The target is bacterial aspartate 1-decarboxylase: MLISVLKSKISYATITQKELFYIGSITIDEAIMERAQLTINEQVQIVNLNNGERLETYVIPGKRNSNIIALNGPAARKGEIGDQLFILSYALIDPTQEKLDPVLVDLKLND

The starting design is a 70-residue minibinder: SLEEELEALSEKERSIRKFQRPIGEYIVDNLEKLPEDSPEYQEIQAILKKANKAVRKIRRAKAKIRKALQ

Co-folded model of the target and the binder:
């Protein structure tokens, strides 16, 4: 039996940009994606800590080391610049055959 | 002074964000137990959105002060 487990969690990601006229996605600084072990087009769940909005979308890379976090398309209506997000990725595993320790990236300290 | 007013508004904004943070963390820690259409989730979201409205008002006031300081 497969179960869904937390694969990756980016905590306290600050929205830096909103792009209404774009395909629905979240743009994440490529270096942050690498720290979180997220791949291009990976589906993530986003929770906005400031307003409680939730959404699922996919990740695209942004300029490395820019600290960009952008909500694109319909996602842009789910937050404001300066809001903080948790960005969660999940994996399906067979718990009898594998264990997965989640990758945790805390951006609160990246002021 | 305008600089002192700006700093006071920034402190108030930070205070509101500190209030919101544990509430948002509770949501993330309990996502499976808190469906978006549940009464509990809707109450939590209303609290957060009210705080956000106050933050937006503060940010507008800060923008006016910054323009005056140019």
């Amino acid at each position: 039996m497969l179960i869904s487990v937390l694969k990756s969690k980016i905590s306290y990601a600050t929205i830096t940009q909103k792009e209404l006229f774009y395909i629905g996605s979240i743009t994440i600084d490529e270096a942050i994606m690498e720290r979180a072990q997220l791949t291009i087009n990976e589906q993530v769940q986003i929770v906005n800590l400031n307003n409680g909005e939730r959404l699922e979308t996919y990740v695209i890379p942004g300029k490395r080391n820019s600290n960009i976090i952008a909500l694109n398309g319909p996602a842009a209506r789910k937050g404001e610049i300066g809001d903080q997000l948790f960005i969660l990725s999940y994996a399906l595993i067979d718990p009898t055959q594998e264990k997965l320790d989640p990758v945790l990236v805390d951006l609160k300290l990246n002021d | 002074s305008l600089e002192e007013e700006l700093e006071a508004l920034s402190e108030k904004e930070r205070s509101i964000r500190k209030f919101q943070r544990p509430i948002g963390e509770y949501i993330v820690d309990n996502l499976e137990k808190l469906p978006e259409d549940s009464p509990e989730y809707q109450e939590i979201q209303a609290i957060l959105k009210k705080a956000n409205k106050a933050v937006r008002k503060i940010r507008r006031a800060k923008a006016k002060i910054r323009k005056a300081l140019q």

The site consists of strands and loops. The target's Val47, Leu49 and Phe86 offer nonpolar surface, while its stretch from Asn50 to Arg54 offers polar side chains and backbone groups. The target's Tyr12, residues Glu80 to Gln84, and Lys108 complete the main features. The binder meets this surface with two helices and the loop between them.

All structures here are models, and every effect on binding is a computed estimate that no experiment has tested. Each trial replaces one or more binder residues and is compared with the parent sequence, meaning the best design up to that point.

## Trial 1: position 48

Replacing Leu48 with Val in the second helix is predicted to be strongly deleterious. Leucine rests against the target's Asn51, whereas the variant cannot be placed on the target with confidence. Valine is shorter and branches next to the backbone, so it may both reach less far and suit the helix less well. The starting design remains the parent sequence.

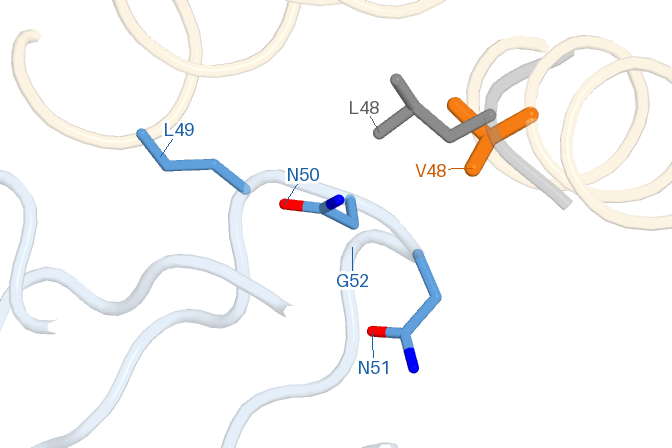
Leu48 to Val, overlaid on the earlier pose near the target's Asn50 and Asn51, with the old side chain gray, the new one orange and target residues blue. In every panel, a dashed line is a polar contact in that particular model; some don't hold up in repeat predictions, and the text doesn't count them.

## Trial 2: positions 7, 21 and 33

Together, Glu7 to Ala, Arg21 to Met and Lys33 to Arg are predicted to be beneficial, and all three are carried forward. In the first helix, Arg21 puts a positive charge near the target's Lys108. Methionine removes that charge and lies against the target's Leu49 and Gln84. This is a plausible source of the gain, since positions 7 and 33 make no stable contact before or after, but the trial does not separate them.

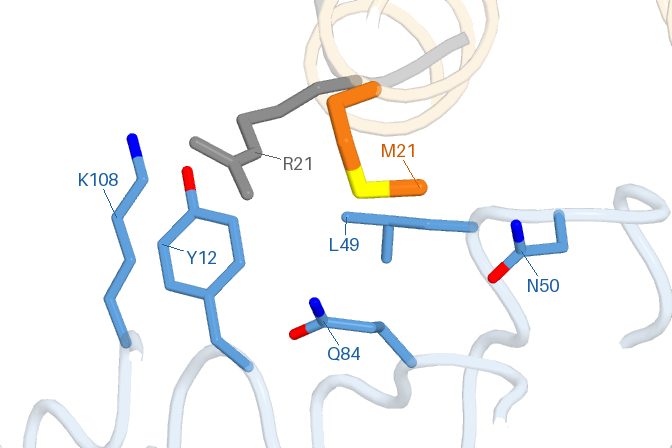
Arg21 to Met, with the target's Leu49, Gln84 and Lys108.

## Trial 3: positions 32 and 44

Glu32 to Asp in the loop, with Ile44 to Leu in the second helix, is predicted to be beneficial. Neither position holds a steady contact with the target in either design, but the binder's Val28 now also meets the target's Leu49. A small change in how the binder sits may be responsible. Both replacements join the parent sequence.

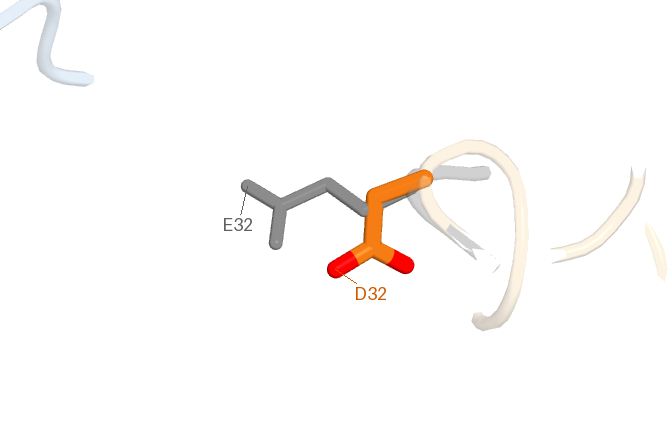
Glu32 to Asp, with no target residue near enough to be drawn.

## Trial 4: position 28

Shortening Val28 to Ala in the first helix is predicted to be deleterious, so valine stays. It covers the target's Val47, Leu49 and Phe86, while alanine no longer reaches Leu49. Elsewhere, the binder's Gln45 stops resting on the target's Gly52, and the binder's Asp29 gains a salt bridge to the target's Lys9. The new charge pair apparently cannot make up for poorer filling of the nonpolar patch.

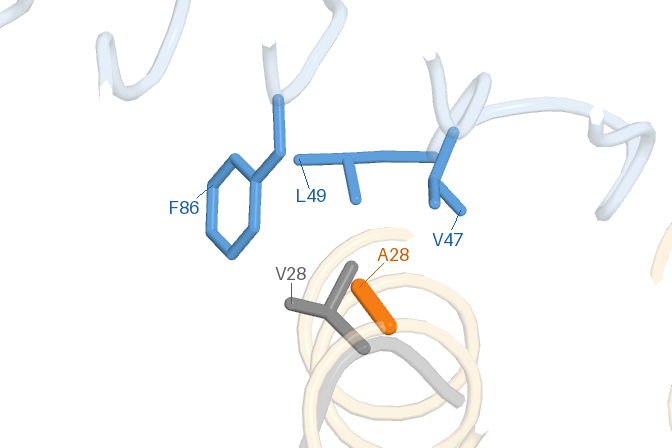
Val28 to Ala, facing the target's Val47, Leu49 and Phe86.

## Trial 5: position 52

Asn52 to Ser, in the second helix, is predicted to be beneficial and enters the parent sequence. Both side chains hydrogen-bond to the backbone of the target's Asn50. With serine present, the binder's Lys49 also lies against the target's Glu53 and forms a salt bridge with it. The smaller side chain may let the helix settle more comfortably while keeping the same bond.

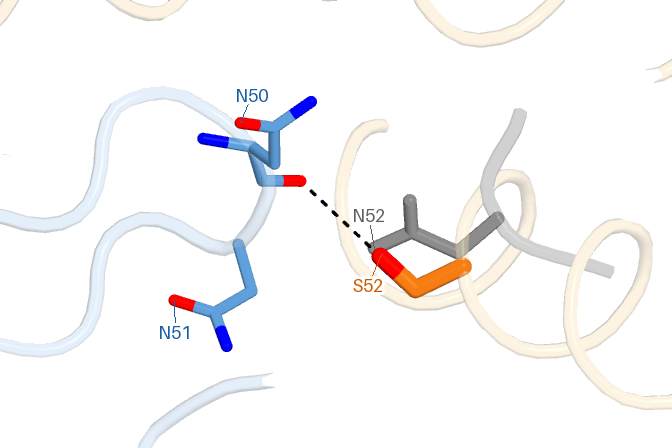
Asn52 to Ser, beside the target's Asn50 and Asn51.

## Trial 6: positions 17 and 36

The combination of Arg17 to Lys and Glu36 to Met is predicted to be neutral and is not kept. From the first helix, Arg17 hydrogen-bonds to the backbone of the target's Ile81 and Gly82 and forms a salt bridge with its Asp83. Lysine only grazes the target's Asn50 and Gly82. In the loop, Met36 preserves the contact with the target's Arg54 and removes a negative charge near the target's Glu53. A loss and a gain may cancel, or both may be small.

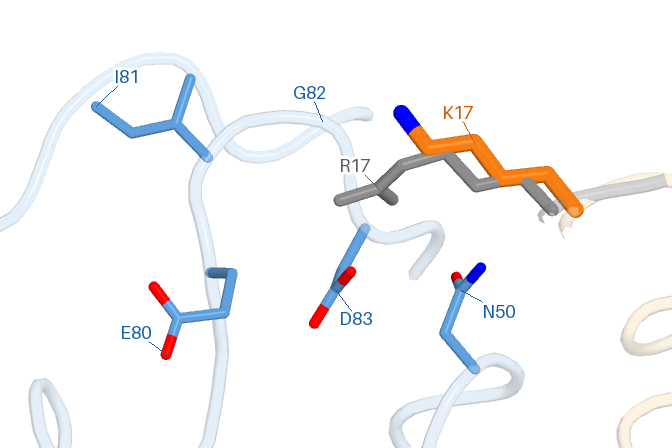
Arg17 to Lys, near the target's Ile81, Gly82 and Asp83.

## Trial 7: position 45

Changing Gln45 to Glu in the second helix is predicted to be neutral, and the parent sequence is unchanged. Glutamine hydrogen-bonds to the backbone of the target's Asn51 and Gly52. Glutamate loses those bonds and sits near the target's like-charged Glu53, although the binder's Glu36 is no longer close to that residue. The contacts suggest a penalty that does not appear, a reminder that a modeled hydrogen bond need not be an essential one.

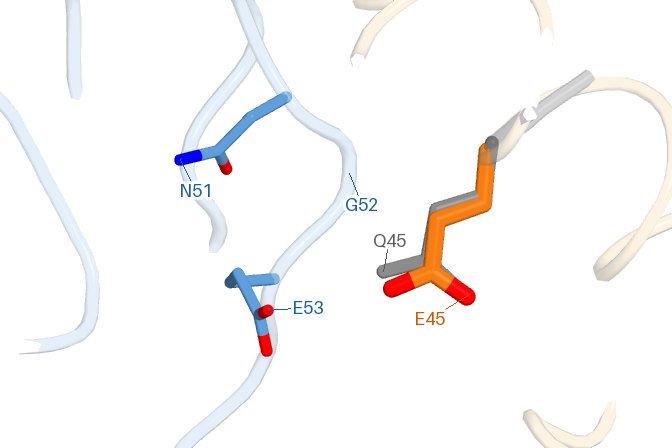
Gln45 to Glu, with the target's Asn51, Gly52 and Glu53.

## Trial 8: position 34

In the loop, Leu34 to Pro is predicted to be strongly deleterious and is discarded. Leu34 uses its backbone to hydrogen-bond to the target's Arg54, while proline makes no lasting contact. The binder's Tyr41 also loses its packing against the target's Gly52, and the binder's Gln45 loses its bond to the target's Asn51. Proline restricts backbone angles, so it probably reshapes the loop and disturbs the adjoining helix.

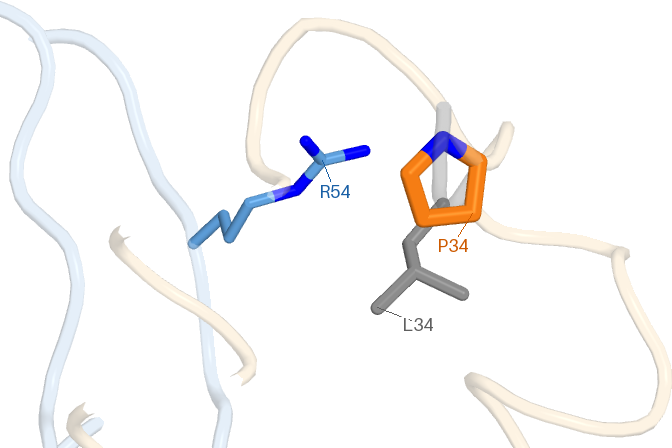
Leu34 to Pro, next to the target's Arg54.

## Trial 9: position 59

Arg59 to His, farther along the second helix, is predicted to be beneficial and is carried forward. Arginine hydrogen-bonds to the backbone of the target's Ile81, whereas histidine only brushes the target's Glu80 and Ile81. The binder's Glu36 also ceases to sit near the target's Glu53. That might relieve some repulsion, but the contacts give no clear explanation for the gain.

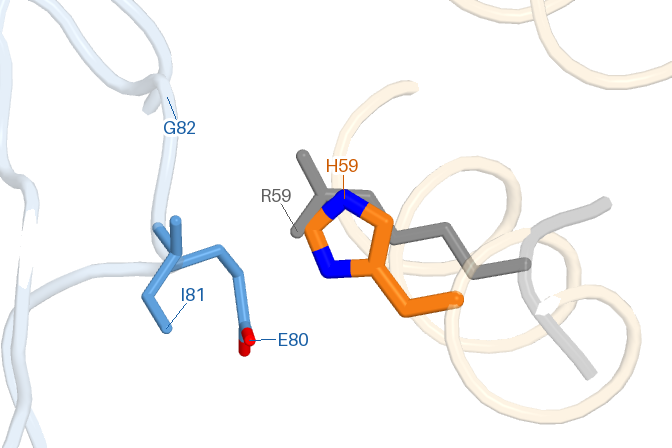
Arg59 to His, near the target's Glu80, Ile81 and Gly82.

## Trial 10: positions 21, 54 and 59

Met21 to Arg, Ala54 to Val and His59 to Arg are jointly predicted to be deleterious, and none is retained. Arg21 gives up methionine's contacts with the target's Leu49, Asn50 and Gln84, lying instead on its Tyr12 and near its positive Lys108. Arg59 regains the bond to the target's Ile81, but the binder's Arg17 loses its bonds to that residue and to Gly82. Binder position 54 has no steady contact in either form. The result fits the earlier gains from replacing these arginines, without showing which change costs most.

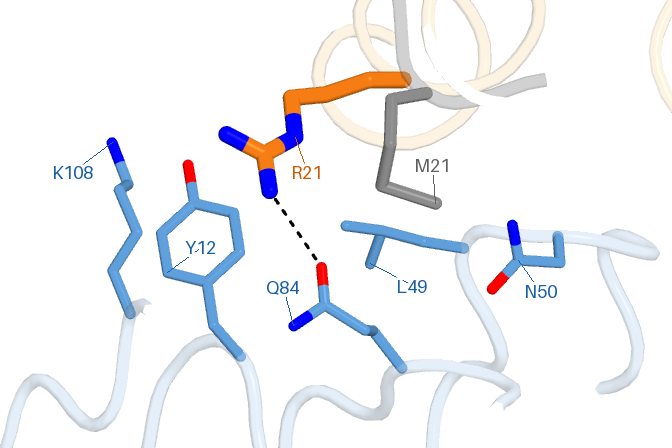
Met21 to Arg, among the target's Tyr12, Leu49, Gln84 and Lys108.

## Trial 11: position 24

Gly24 to Gln, in the first helix, is predicted to be strongly deleterious. Glycine makes only slight contact with the target's Leu49, and the variant yields no reliable bound arrangement. The helix probably passes too close to the target here to leave room for glutamine, so a residue can matter for the space it leaves. The parent sequence keeps glycine.

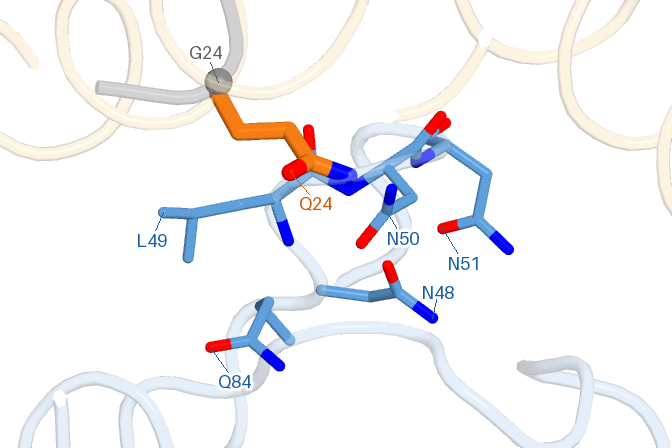
Gly24 to Gln, overlaid on the earlier pose near the target's Leu49, Asn50 and Gln84.

## Trial 12: positions 17 and 52

Pairing Arg17 to Gln with Ser52 to Ala is predicted to be strongly deleterious, and both are dropped. Gln17 loses arginine's bonds to the target's Ile81, Gly82 and Asp83, while Ala52 lacks the hydroxyl that bonds to the target's Asn50. The salt bridge from the binder's Glu25 to the target's Lys108 also disappears. Lysine loses the same position 17 bonds in neutral trial 6, so the cost here may come from the missing charge, the missing hydroxyl or both.

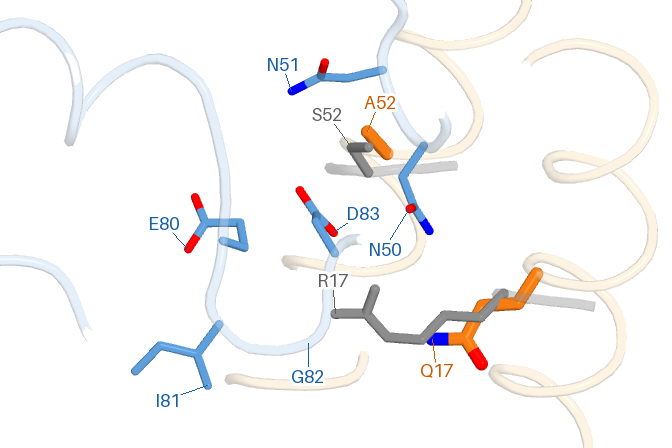
Arg17 to Gln and Ser52 to Ala, with the target's Asn50, Asn51, Gly82 and Asp83.

## Trial 13: position 36

Reversing a loop charge with Glu36 to Lys is predicted to be neutral, leaving the parent sequence as it is. Both side chains lie against the target's Arg54, as methionine does in trial 6. This contact seems to depend more on the carbon portion of a long side chain than on the charge at its tip.

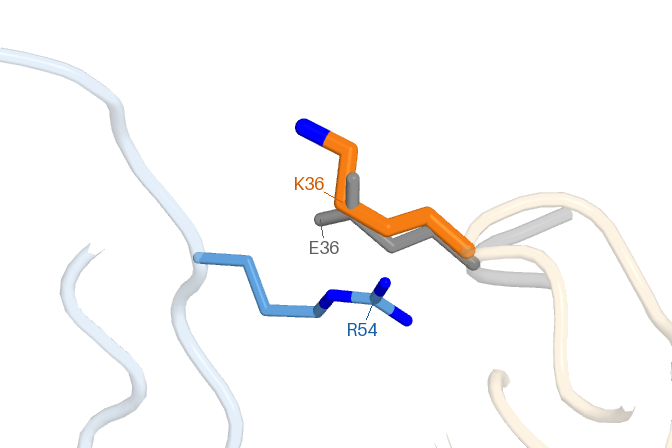
Glu36 to Lys, against the target's Arg54.

## Trial 14: position 41

Tyr41 to Trp, in the second helix, is predicted to be deleterious and is not adopted. Tyrosine contacts the target's Gly52 and Arg54, and hydrogen-bonds to the Gly52 backbone. Tryptophan retains only the Arg54 contact, and the binder's Gln45 loses its bond to the target's Asn51. The site seems to favor a ring that also places a hydroxyl beside the target's backbone.

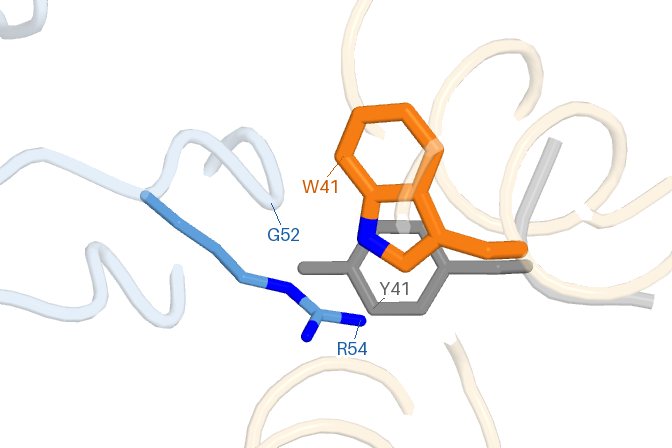
Tyr41 to Trp, with the target's Gly52 and Arg54.

## Trial 15: positions 17, 49 and 59

Arg17 to Tyr, Lys49 to Tyr and His59 to Tyr, made together, are predicted to be strongly deleterious. No dependable model of the complex emerges, and the parent sequence stands. In that parent, Arg17 and Lys49 pair with the target's Asp83 and Glu53, respectively, while His59 hardly meets the target. Tyrosines cannot form those salt bridges and may crowd the interface, though no single replacement can be blamed.

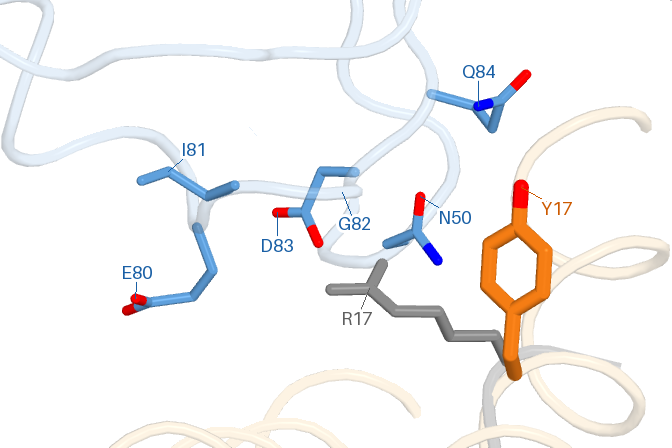
Arg17 to Tyr, overlaid on the earlier pose near the target's Ile81, Gly82 and Asp83.

## Trial 16: positions 13 and 49

Glu13 to Tyr with Lys49 to Phe is predicted to be strongly deleterious, so neither is kept. Glu13, in the first helix, only skims the target's Ile81, whereas Lys49 forms a salt bridge with the target's Glu53. The variant has no trustworthy placement on the target. Like trial 15, it exchanges Lys49 for an aromatic residue, which suggests that the lysine matters, although neither trial tests it alone.

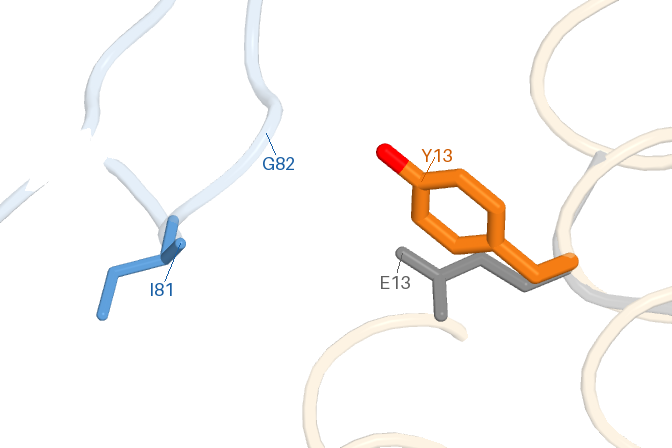
Glu13 to Tyr, overlaid on the earlier pose beside the target's Ile81 and Gly82.

## Trial 17: position 21

On its own, Met21 to Glu is predicted to be deleterious, and methionine stays. Glutamate leaves the target's Leu49, Asn50 and Gln84 to lie on its Tyr12 and pair with its Lys108. Meanwhile the binder's Glu25 loses its own salt bridge to that lysine, and the binder's Val28 loses contact with the target's Leu49. One charge pair thus replaces another while packing is lost. Taken with the arginine variants, this suggests that position 21 favors a nonpolar side chain over either charge.

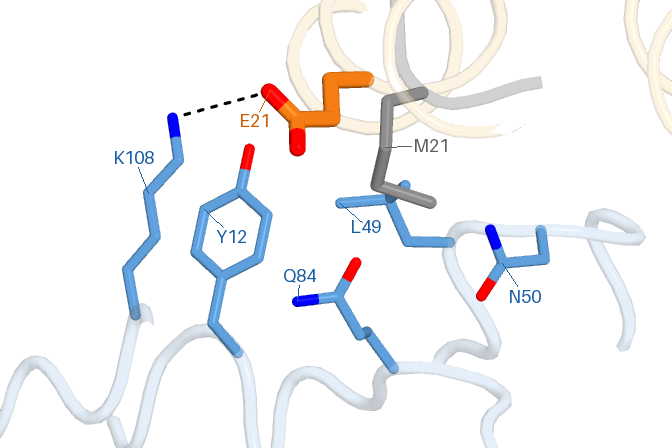
Met21 to Glu, with the target's Tyr12, Leu49, Gln84 and Lys108.

## Trial 18: positions 17, 36 and 56

The set of Arg17 to Lys, Glu36 to Arg and Arg56 to Asp is predicted to be deleterious and is rejected. Lys17 again makes only glancing contacts. Arg36 gains a salt bridge to the target's Glu56 but brings positive charge close to the target's Arg54. In the second helix, Arg56 rests on the target's Glu80, where aspartate sets negative against negative. The binder's Glu25 also loses its pairing with the target's Lys108. Since the earlier trials with Lys17 or Lys36 are neutral, Asp56 is a reasonable suspect, but it is not isolated.

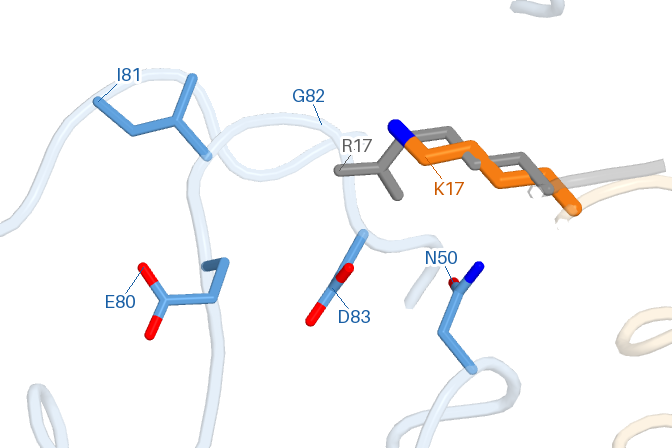
Arg17 to Lys, beside the target's Asn50, Gly82 and Asp83.

## The resulting design

The best design overall is the one produced in trial 9: SLEEELAALSEKERSIRKFQMPIGEYIVDNLDRLPEDSPEYQELQAILKKASKAVRKIHRAKAKIRKALQ

It carries Glu7 to Ala, Arg21 to Met, Glu32 to Asp, Lys33 to Arg, Ile44 to Leu, Asn52 to Ser and Arg59 to His. Together these are predicted to be strongly beneficial relative to the start, and the interface is modeled with confidence.

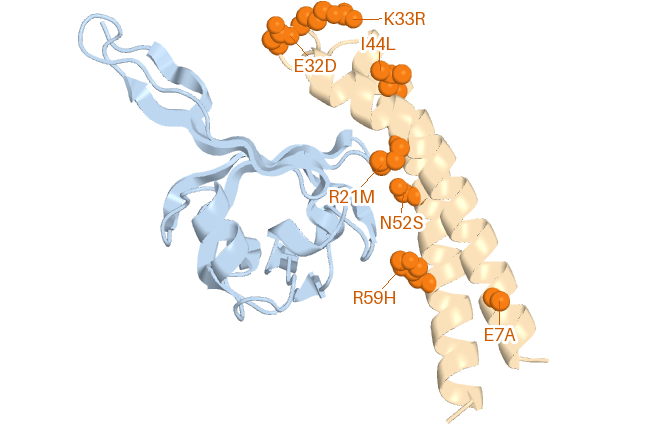
The final complex, with the target pale blue, the binder pale orange and side chains that differ from the start as orange spheres.

## What this target wants from a binder

The predictions favor nonpolar cover for the target's Val47, Leu49 and Phe86, supplied by the binder's Met21, Val28 and Leu31, with glycine leaving room at binder position 24. Along the target's Asn50 to Arg54, they favor the binder's Leu48 for packing, Tyr41 and a small polar Ser52 for backbone hydrogen bonds, and a loop that lets the backbone of Leu34 reach the target's Arg54. The binder's Gln20 also bonds to the target's Asn50, and its Glu25 to the target's Tyr12 and Lys108, though neither is varied here.

Positive side chains at binder positions 17, 49 and 56 complement the target's Asp83, Glu53 and Glu80, respectively, but that evidence comes only from combined replacements. Binder position 36 accepts either charge, position 45 accepts glutamate, and position 59 does better with histidine than with arginine.

The models argue against charge at binder position 21, bulk at 24, smaller side chains at 28 and 48, proline at 34 and tryptophan at 41. Above all, they favor preserving the close fit against the target's nonpolar patch and exposed backbone, even when a replacement offers a new salt bridge.